The target is an N-acetyltransferase domain-containing protein, or possibly one domain of it: MTEYKDSLAESFKAGVTTVRNDKFHRYELHVDGELAVISQFLDKPGHIDFIHTETKPQFNGQGLAKVLAHFALDDVVASGKRIIPHCPYIAAYLKKHEGYEQDVDWPAEMPVGEPDNE

The starting binder is a 122-residue nanobody: QVQLQESGGGLVQPGGSLRLSCSASGSLSKFVLVGWYRQALGKQRELVANIDSGGSTFYIDSVKGRFTISRDNAKNMVYLQMNSLKPEDTAVYFCNAVKLPEDRFEPLKEYWGQGTQVTVSS

This is the structural model for those sequences.
Amino acid sequence: MTEYKDSLAESFKAGVTTVRNDKFHRYELHVDGELAVISQFLDKPGHIDFIHTETKPQFNGQGLAKVLAHFALDDVVASGKRIIPHCPYIAAYLKKHEGYEQDVDWPAEMPVGEPDNE
Amino acid sequence: QVQLQESGGGLVQPGGSLRLSCSASGSLSKFVLVGWYRQALGKQRELVANIDSGGSTFYIDSVKGRFTISRDNAKNMVYLQMNSLKPEDTAVYFCNAVKLPEDRFEPLKEYWGQGTQVTVSS
Repeated sequence: MTEYKDSLAESFKAGVTTVRNDKFHRYELHVDGELAVISQFLDKPGHIDFIHTETKPQFNGQGLAKVLAHFALDDVVASGKRIIPHCPYIAAYLKKHEGYEQDVDWPAEMPVGEPDNE
Repeated sequence: QVQLQESGGGLVQPGGSLRLSCSASGSLSKFVLVGWYRQALGKQRELVANIDSGGSTFYIDSVKGRFTISRDNAKNMVYLQMNSLKPEDTAVYFCNAVKLPEDRFEPLKEYWGQGTQVTVSS
């Protein structure tokens, strides 16, 4: 891939743009200039921890979060960092889409009987 | 405004154990991710382990099998049990917590403790 930004700026749908916002530590998808989807992260040495993905309700059901996830994960890999998917949406995306296996550090479920009380 | 306070650091011989504790002044159950970072002299702060609200954990390779992170939401405590300590584990250890804002489209909030020194030396 030549330029990550160029390939994703021509997303699947007219009027859709994706961008990384370093000031707010998130990936953003905009539809006709309106912010529609975010994927929030923590940027640490060696790792990007994905924390939360959300779509505004009026944009639900259009597959936009999937478009953003693809953009975001490709961008992290291009930067040379590893992915920690604490975000349920990103975790589910990674389980359904091949190509990132060697770049992901999966969180493990806590064993049953841990002292972590509800 | 949340405050995090670490405790349990100290001097220990190689092969020894320590348990770090982090108390939170607010409700820990509202944090989506809590964890421990460390910073050795002259190095950048690095992730050691974290645990999310669903109980899923991550550990860096150098501590897997030796360190255990846990959280006790009822007591607003995060713990790091450190076993089989090595000189390479010597660092200041920081508690970290992440909270999602009520408006999810606002930036997330990240909080840090002041750090506790762990020294592993023969």

The site spreads over several target strands and nearby loops. The nanobody's CDR3 lies along a stretch that includes the target's Phe24, Ile38, Leu42 and Glu54, while CDR2 meets the target's Asp49, His86 and the loop around Ala108. Residues are numbered sequentially along each chain, without an antibody numbering scheme. All structures and binding outcomes here are computed, not measured. Each trial is compared with the reference, the best design up to that point.

The first trial changes the binder's Pro107 to Val, in CDR3, and predicted binding is essentially unchanged. Valine rests on the target's Phe24 just as proline does, so either small nonpolar side chain seems to serve. The starting design remains the reference.

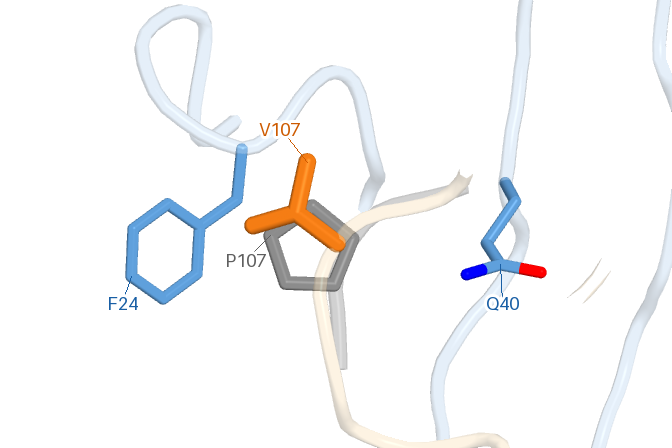
Pro107 to Val beside the target's Phe24 and Gln40, with the old side chain gray, the new one orange and target residues blue. Only one of the repeated predictions is pictured each time, with dashes for its possible hydrogen bonds; some don't hold up in repeat predictions, and the text doesn't count them.

With Val32 to Ile in CDR1, the modelled interface deteriorates sharply. The longer side chain packs against the target's Ile51, which valine only grazes, but the binder's Asn50 and Asp52 each lose an interaction with the target's His86. One extra carbon may be enough to disturb that polar cluster.

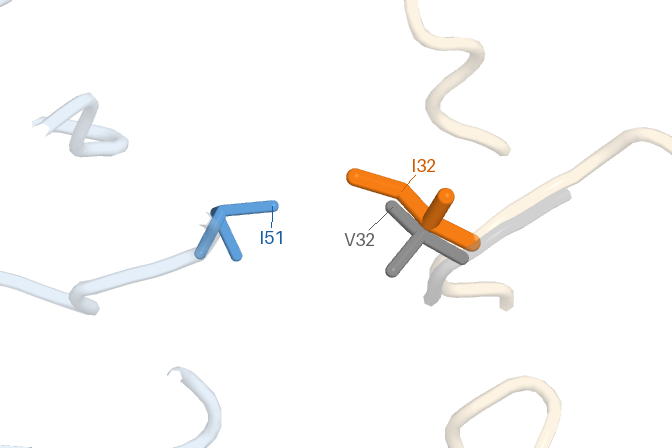
Val32 to Ile next to the target's Ile51.

Pairing Asp52 to Gly in CDR2 with Pro107 to Ile makes predicted binding weaker. Isoleucine keeps the contact with the target's Phe24, but glycine cannot replace aspartate's hydrogen bond to the target's His86, a role the binder's Ser56 picks up. Losing the aspartate is a plausible cause, though the two changes are not separated.

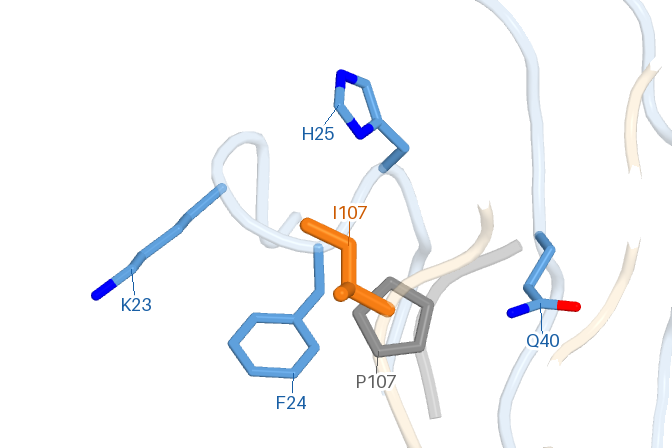
Pro107 to Ile among the target's Lys23, Phe24, His25 and Gln40.

Arg104 to Trp, in CDR3, is expected to enhance affinity. Arginine lies against the target's His52 and Glu54. Tryptophan spreads across the target's Leu35 through Ile38 and Glu54 through Lys56, hydrogen bonds to Glu54, and uses its backbone to bond with Arg26. It takes over several of these contacts from the binder's Phe105. A broad ring with a hydrogen-bond donor appears well suited to this greasy patch with a polar edge. This design becomes the reference.

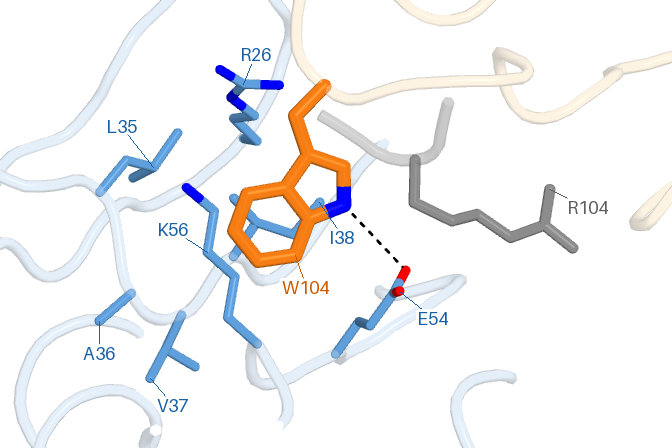
Arg104 to Trp, with the old binder laid onto the new pose, by the target's Arg26, Leu35, Ala36, Val37, Ile38, Glu54 and Lys56.

Changing Leu100 to Phe in the same loop leaves the design far inferior by the score. Leucine sits on the target's Ile51 and His52, whereas phenylalanine meets Gln40 instead, and the binder's Trp104 loses its hydrogen bond to the target's Glu54. The flat, rigid ring probably cannot fit where the branched chain does.

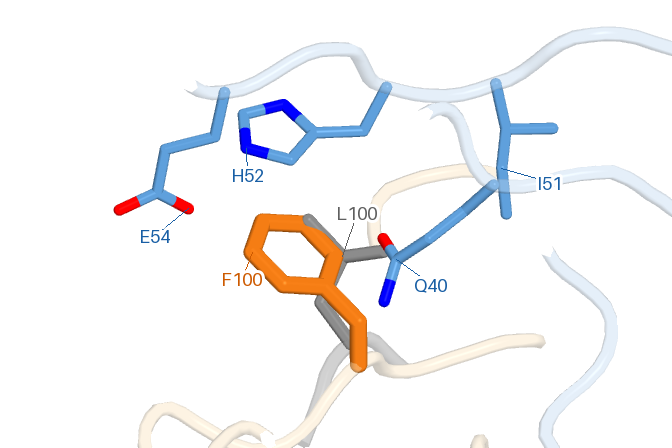
Leu100 to Phe with the target's Gln40, Ile51, His52 and Glu54.

Predicted binding is greatly reduced by Leu33 to Tyr in CDR1. Leucine simply leans on the target's His86. Tyrosine reaches the target's Leu42, Asp49 and Ile51 and hydrogen bonds to Asp49 and His86, but the pose shifts and the binder's Asn50 loses its bonds to that same pair. The new bonds seem to displace an arrangement that fits better.

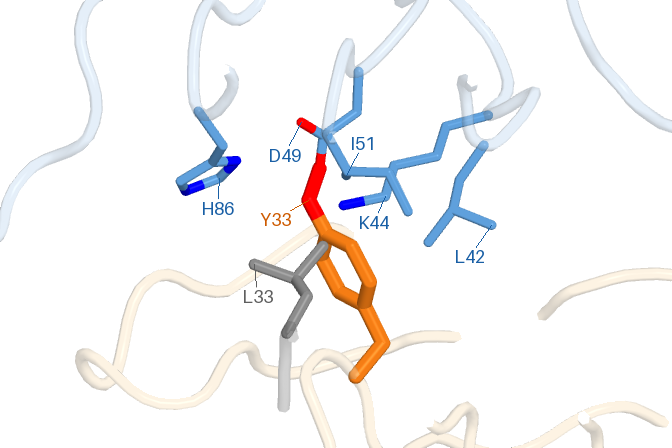
Leu33 to Tyr among the target's Leu42, Lys44, Asp49, Ile51 and His86.

The next trial combines Leu33 to Ile with Asn50 to Arg in CDR2, and the modelled interface deteriorates badly. Isoleucine keeps the target's His86 and adds Ile51. Arginine forms a salt bridge with the target's Asp49, but gives up asparagine's bond to His86 and brings positive charge close to the target's Lys44. Repulsion may offset the bridge, although the isoleucine could also contribute.

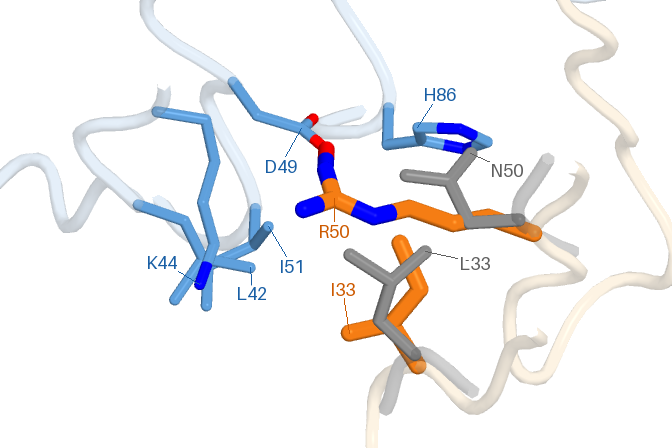
Asn50 to Arg and Leu33 to Ile near the target's Leu42, Lys44, Asp49, Ile51 and His86.

Gly55 to Lys together with Ser56 to Ile, both in CDR2, leaves predicted binding about the same. The original residues only brush the target. Lysine packs against the target's Met110 and makes a backbone hydrogen bond to it, while isoleucine covers the target's His86 and Pro107 through Glu109. The added contact brings no clear benefit, perhaps because this loop is exposed, and the reference stands.

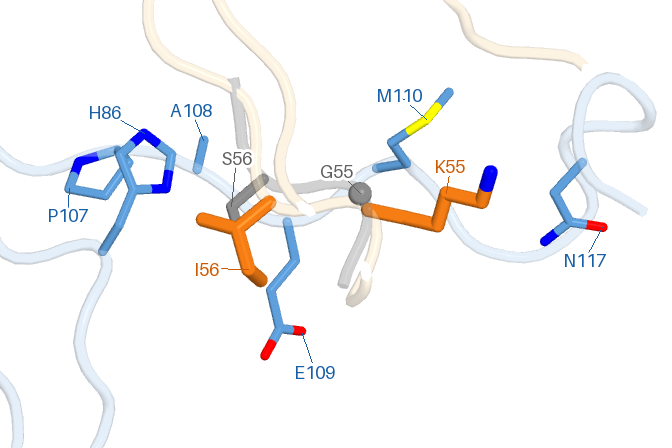
Ser56 to Ile and Gly55 to Lys with the target's His86, Pro107, Ala108, Glu109, Met110 and Asn117.

Back in CDR3, Leu108 to Tyr is expected to reduce affinity. Both side chains touch the target's His25 and Leu42, so the larger ring finds no new partner, and the binder's neighboring Pro107 comes off the target's Phe24. Extra bulk may be nudging the loop out of place.

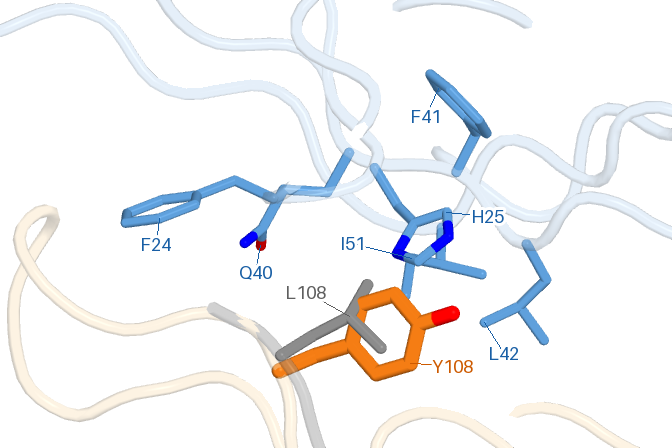
Leu108 to Tyr near the target's Phe24, His25, Gln40, Leu42 and Ile51.

When Leu108 to Tyr is joined by Phe58 to Arg in CDR2, predicted binding is much weaker. Tyrosine now also reaches the target's Gln40. Of phenylalanine's target partners, His47, Ile84 and Asp105, arginine retains only Ile84, and the binder's Asn50 loses its bond to the target's Asp49. The drop exceeds that for tyrosine alone, suggesting that a long, charged side chain fits poorly at 58.

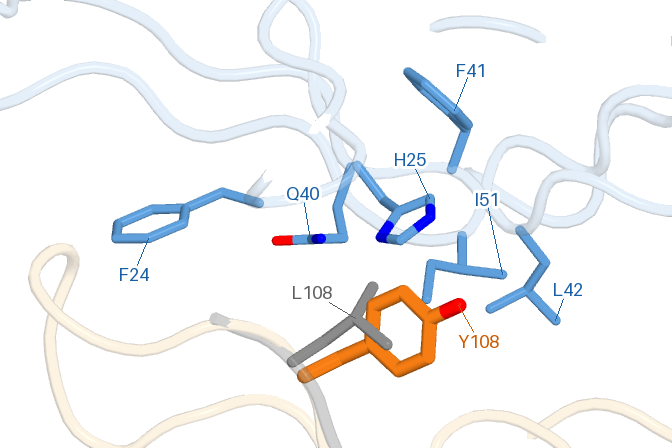
Leu108 to Tyr in the paired design, with the target's Phe24, His25, Gln40, Leu42 and Ile51.

On its own, Asn50 to Trp is far inferior by the score. Asparagine's hydrogen bonds to the target's Asp49 and His86 disappear, and the nanobody adopts a different pose with tryptophan against the target's Lys44. The ring is probably too large for a spot that a compact amide bridges neatly.

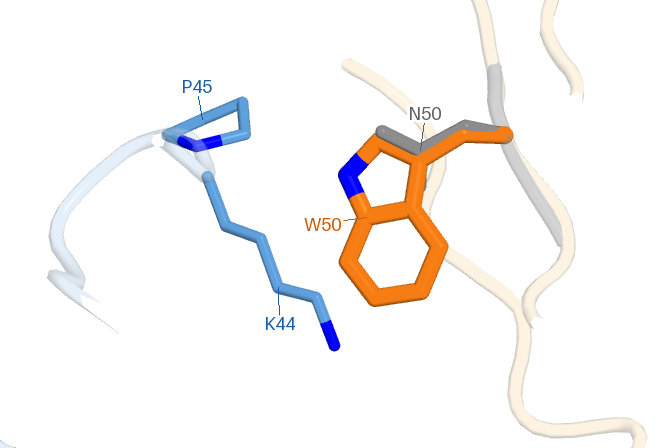
Asn50 to Trp, with the old binder laid onto the new pose, beside the target's Lys44 and Pro45.

With Thr57 to Ala and Phe58 to Val in CDR2, the modelled interface improves. Position 57 bonds to the target's Ala108 backbone to backbone, so alanine preserves that link. Valine keeps the target's Ile84 and trades His47 and Asp105 for the target's Pro107, while the binder's framework Leu47 takes up the contact with His47. Smaller side chains may let the surfaces settle together, but neither change can be credited alone. Both enter the reference.

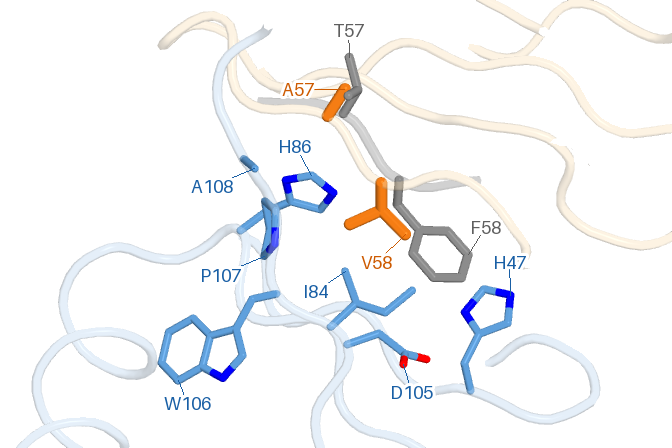
Phe58 to Val and Thr57 to Ala with the target's His47, Ile84, His86 and Asp105 through Ala108.

Leu108 to Pro makes predicted binding stronger. Where leucine touches the target's His25 and Leu42, proline sits on Gln40 and Ile51, and the binder's Leu100 regains a contact with Ile51 that lapsed in the previous trial. Proline is compact and restricts the backbone, so it may hold CDR3 in a favorable shape without the crowding suspected for tyrosine. It is carried forward.

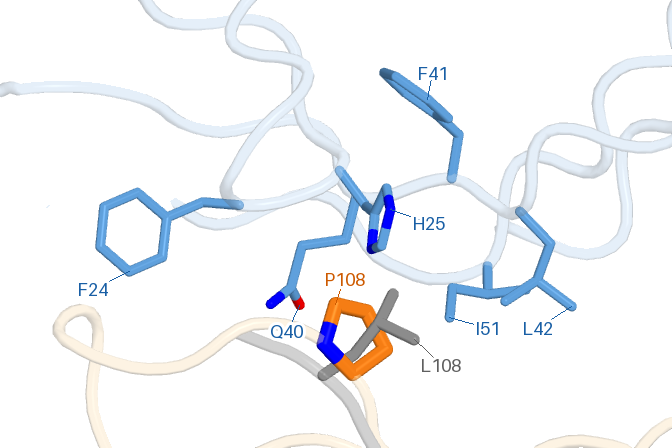
Leu108 to Pro near the target's Phe24, His25, Gln40, Leu42 and Ile51.

Asn50 to Phe plus Val58 to Tyr is expected to reduce affinity substantially. Phenylalanine touches the target's His86 but cannot make asparagine's hydrogen bonds, and tyrosine keeps the target's Pro107 while losing Ile84. The pose shifts, and the binder's Asp52 also loses its bond to His86. Either ring could be responsible, though the result echoes the other replacements of Asn50.

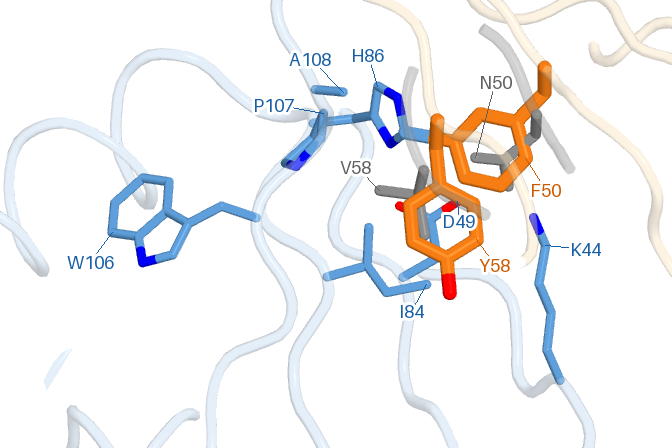
Val58 to Tyr and Asn50 to Phe with the target's Lys44, Asp49, Ile84, His86 and Trp106 through Ala108.

After Glu110 to Gln in CDR3, predicted binding is sharply reduced. Glutamine has nearly the same shape and still rests on the target's Leu42, but it lacks the charge for glutamate's salt bridge to the target's Lys44. Such a close substitution points strongly to the charge as what matters.

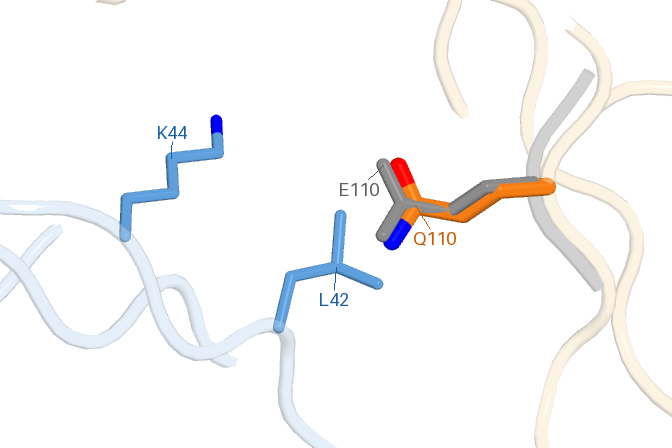
Glu110 to Gln beside the target's Leu42 and Lys44.

Tyr59 to Ile, in CDR2, comes out level by the score. Either residue only skims the target's Met110, so there is probably little to gain or lose. The reference keeps its tyrosine.

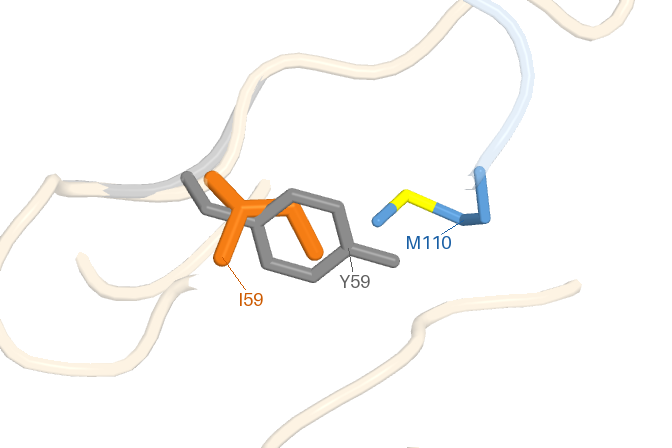
Tyr59 to Ile near the target's Met110.

The modelled interface deteriorates with Glu106 to Trp in CDR3. Glutamate makes only glancing contact with the target's Phe24, Arg26 and Gln40. Tryptophan gains a backbone hydrogen bond to Arg26 but finds no packing for its ring. The binder's Val32 and Leu47 also lose their respective contacts with the target's Ile51 and His47, for reasons the local contacts do not reveal.

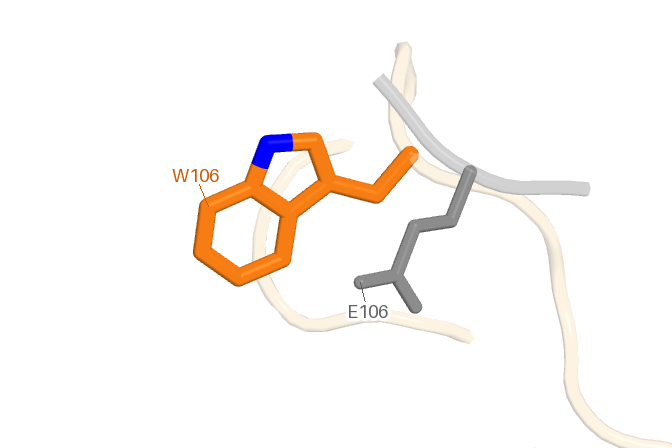
Glu106 to Trp, with the old binder laid onto the new pose and no target residue close enough to draw.

Combining Val98 to Tyr, also in CDR3, with Glu106 to Trp gives a design far inferior by the score. Valine packs on the target's Leu42 in the reference, but this variant cannot be placed reliably, so its contacts are unknown. It fares worse than the tryptophan alone, which hints that tyrosine is too bulky at 98.

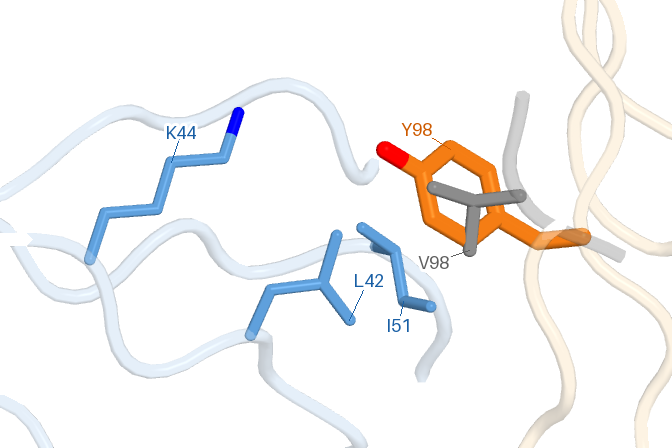
Val98 to Tyr with the target's Leu42, Lys44 and Ile51.

The best design overall carries Thr57 to Ala, Phe58 to Val, Arg104 to Trp and Leu108 to Pro. Its interface is modelled with confidence, and its predicted binding is much stronger than that of the starting nanobody.

Its sequence is: QVQLQESGGGLVQPGGSLRLSCSASGSLSKFVLVGWYRQALGKQRELVANIDSGGSAVYIDSVKGRFTISRDNAKNMVYLQMNSLKPEDTAVYFCNAVKLPEDWFEPPKEYWGQGTQVTVSS

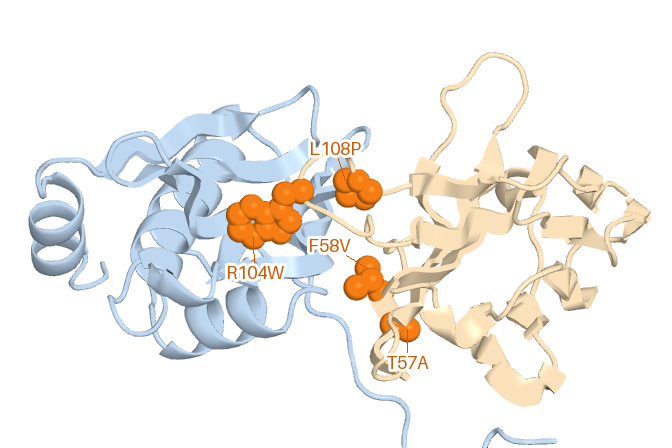
The final complex, with the target pale blue, the binder pale orange and the side chains that differ from the start as orange spheres.

For this target, the predictions favor one broad aromatic anchor, with the binder's Trp104 covering the target's Leu35 to Ile38 and bonding to Glu54. They favor small polar side chains at binder positions 50 and 52, with asparagine bridging the target's Asp49 and His86 and aspartate also holding His86, and a negative charge at binder position 110 opposite the target's Lys44. Around these, modest nonpolar binder residues do best: Val32, Leu100 and Pro108 on the target's Ile51, Leu33 on His86, Val98 on Leu42, and Val58, paired with Ala57, by Ile84. Binder positions 55, 56, 59 and 107 appear more forgiving.

The predictions argue against large rings at binder positions 33, 50, 100, 106 and 108, and probably 98, against even slight extra bulk at 32, and against neutralizing Glu110. Arginine at 50 or 58 also looks unfavorable, though each appears only alongside another change. New contacts tend not to pay when they come at the expense of the hydrogen bonds around the target's Asp49 and His86.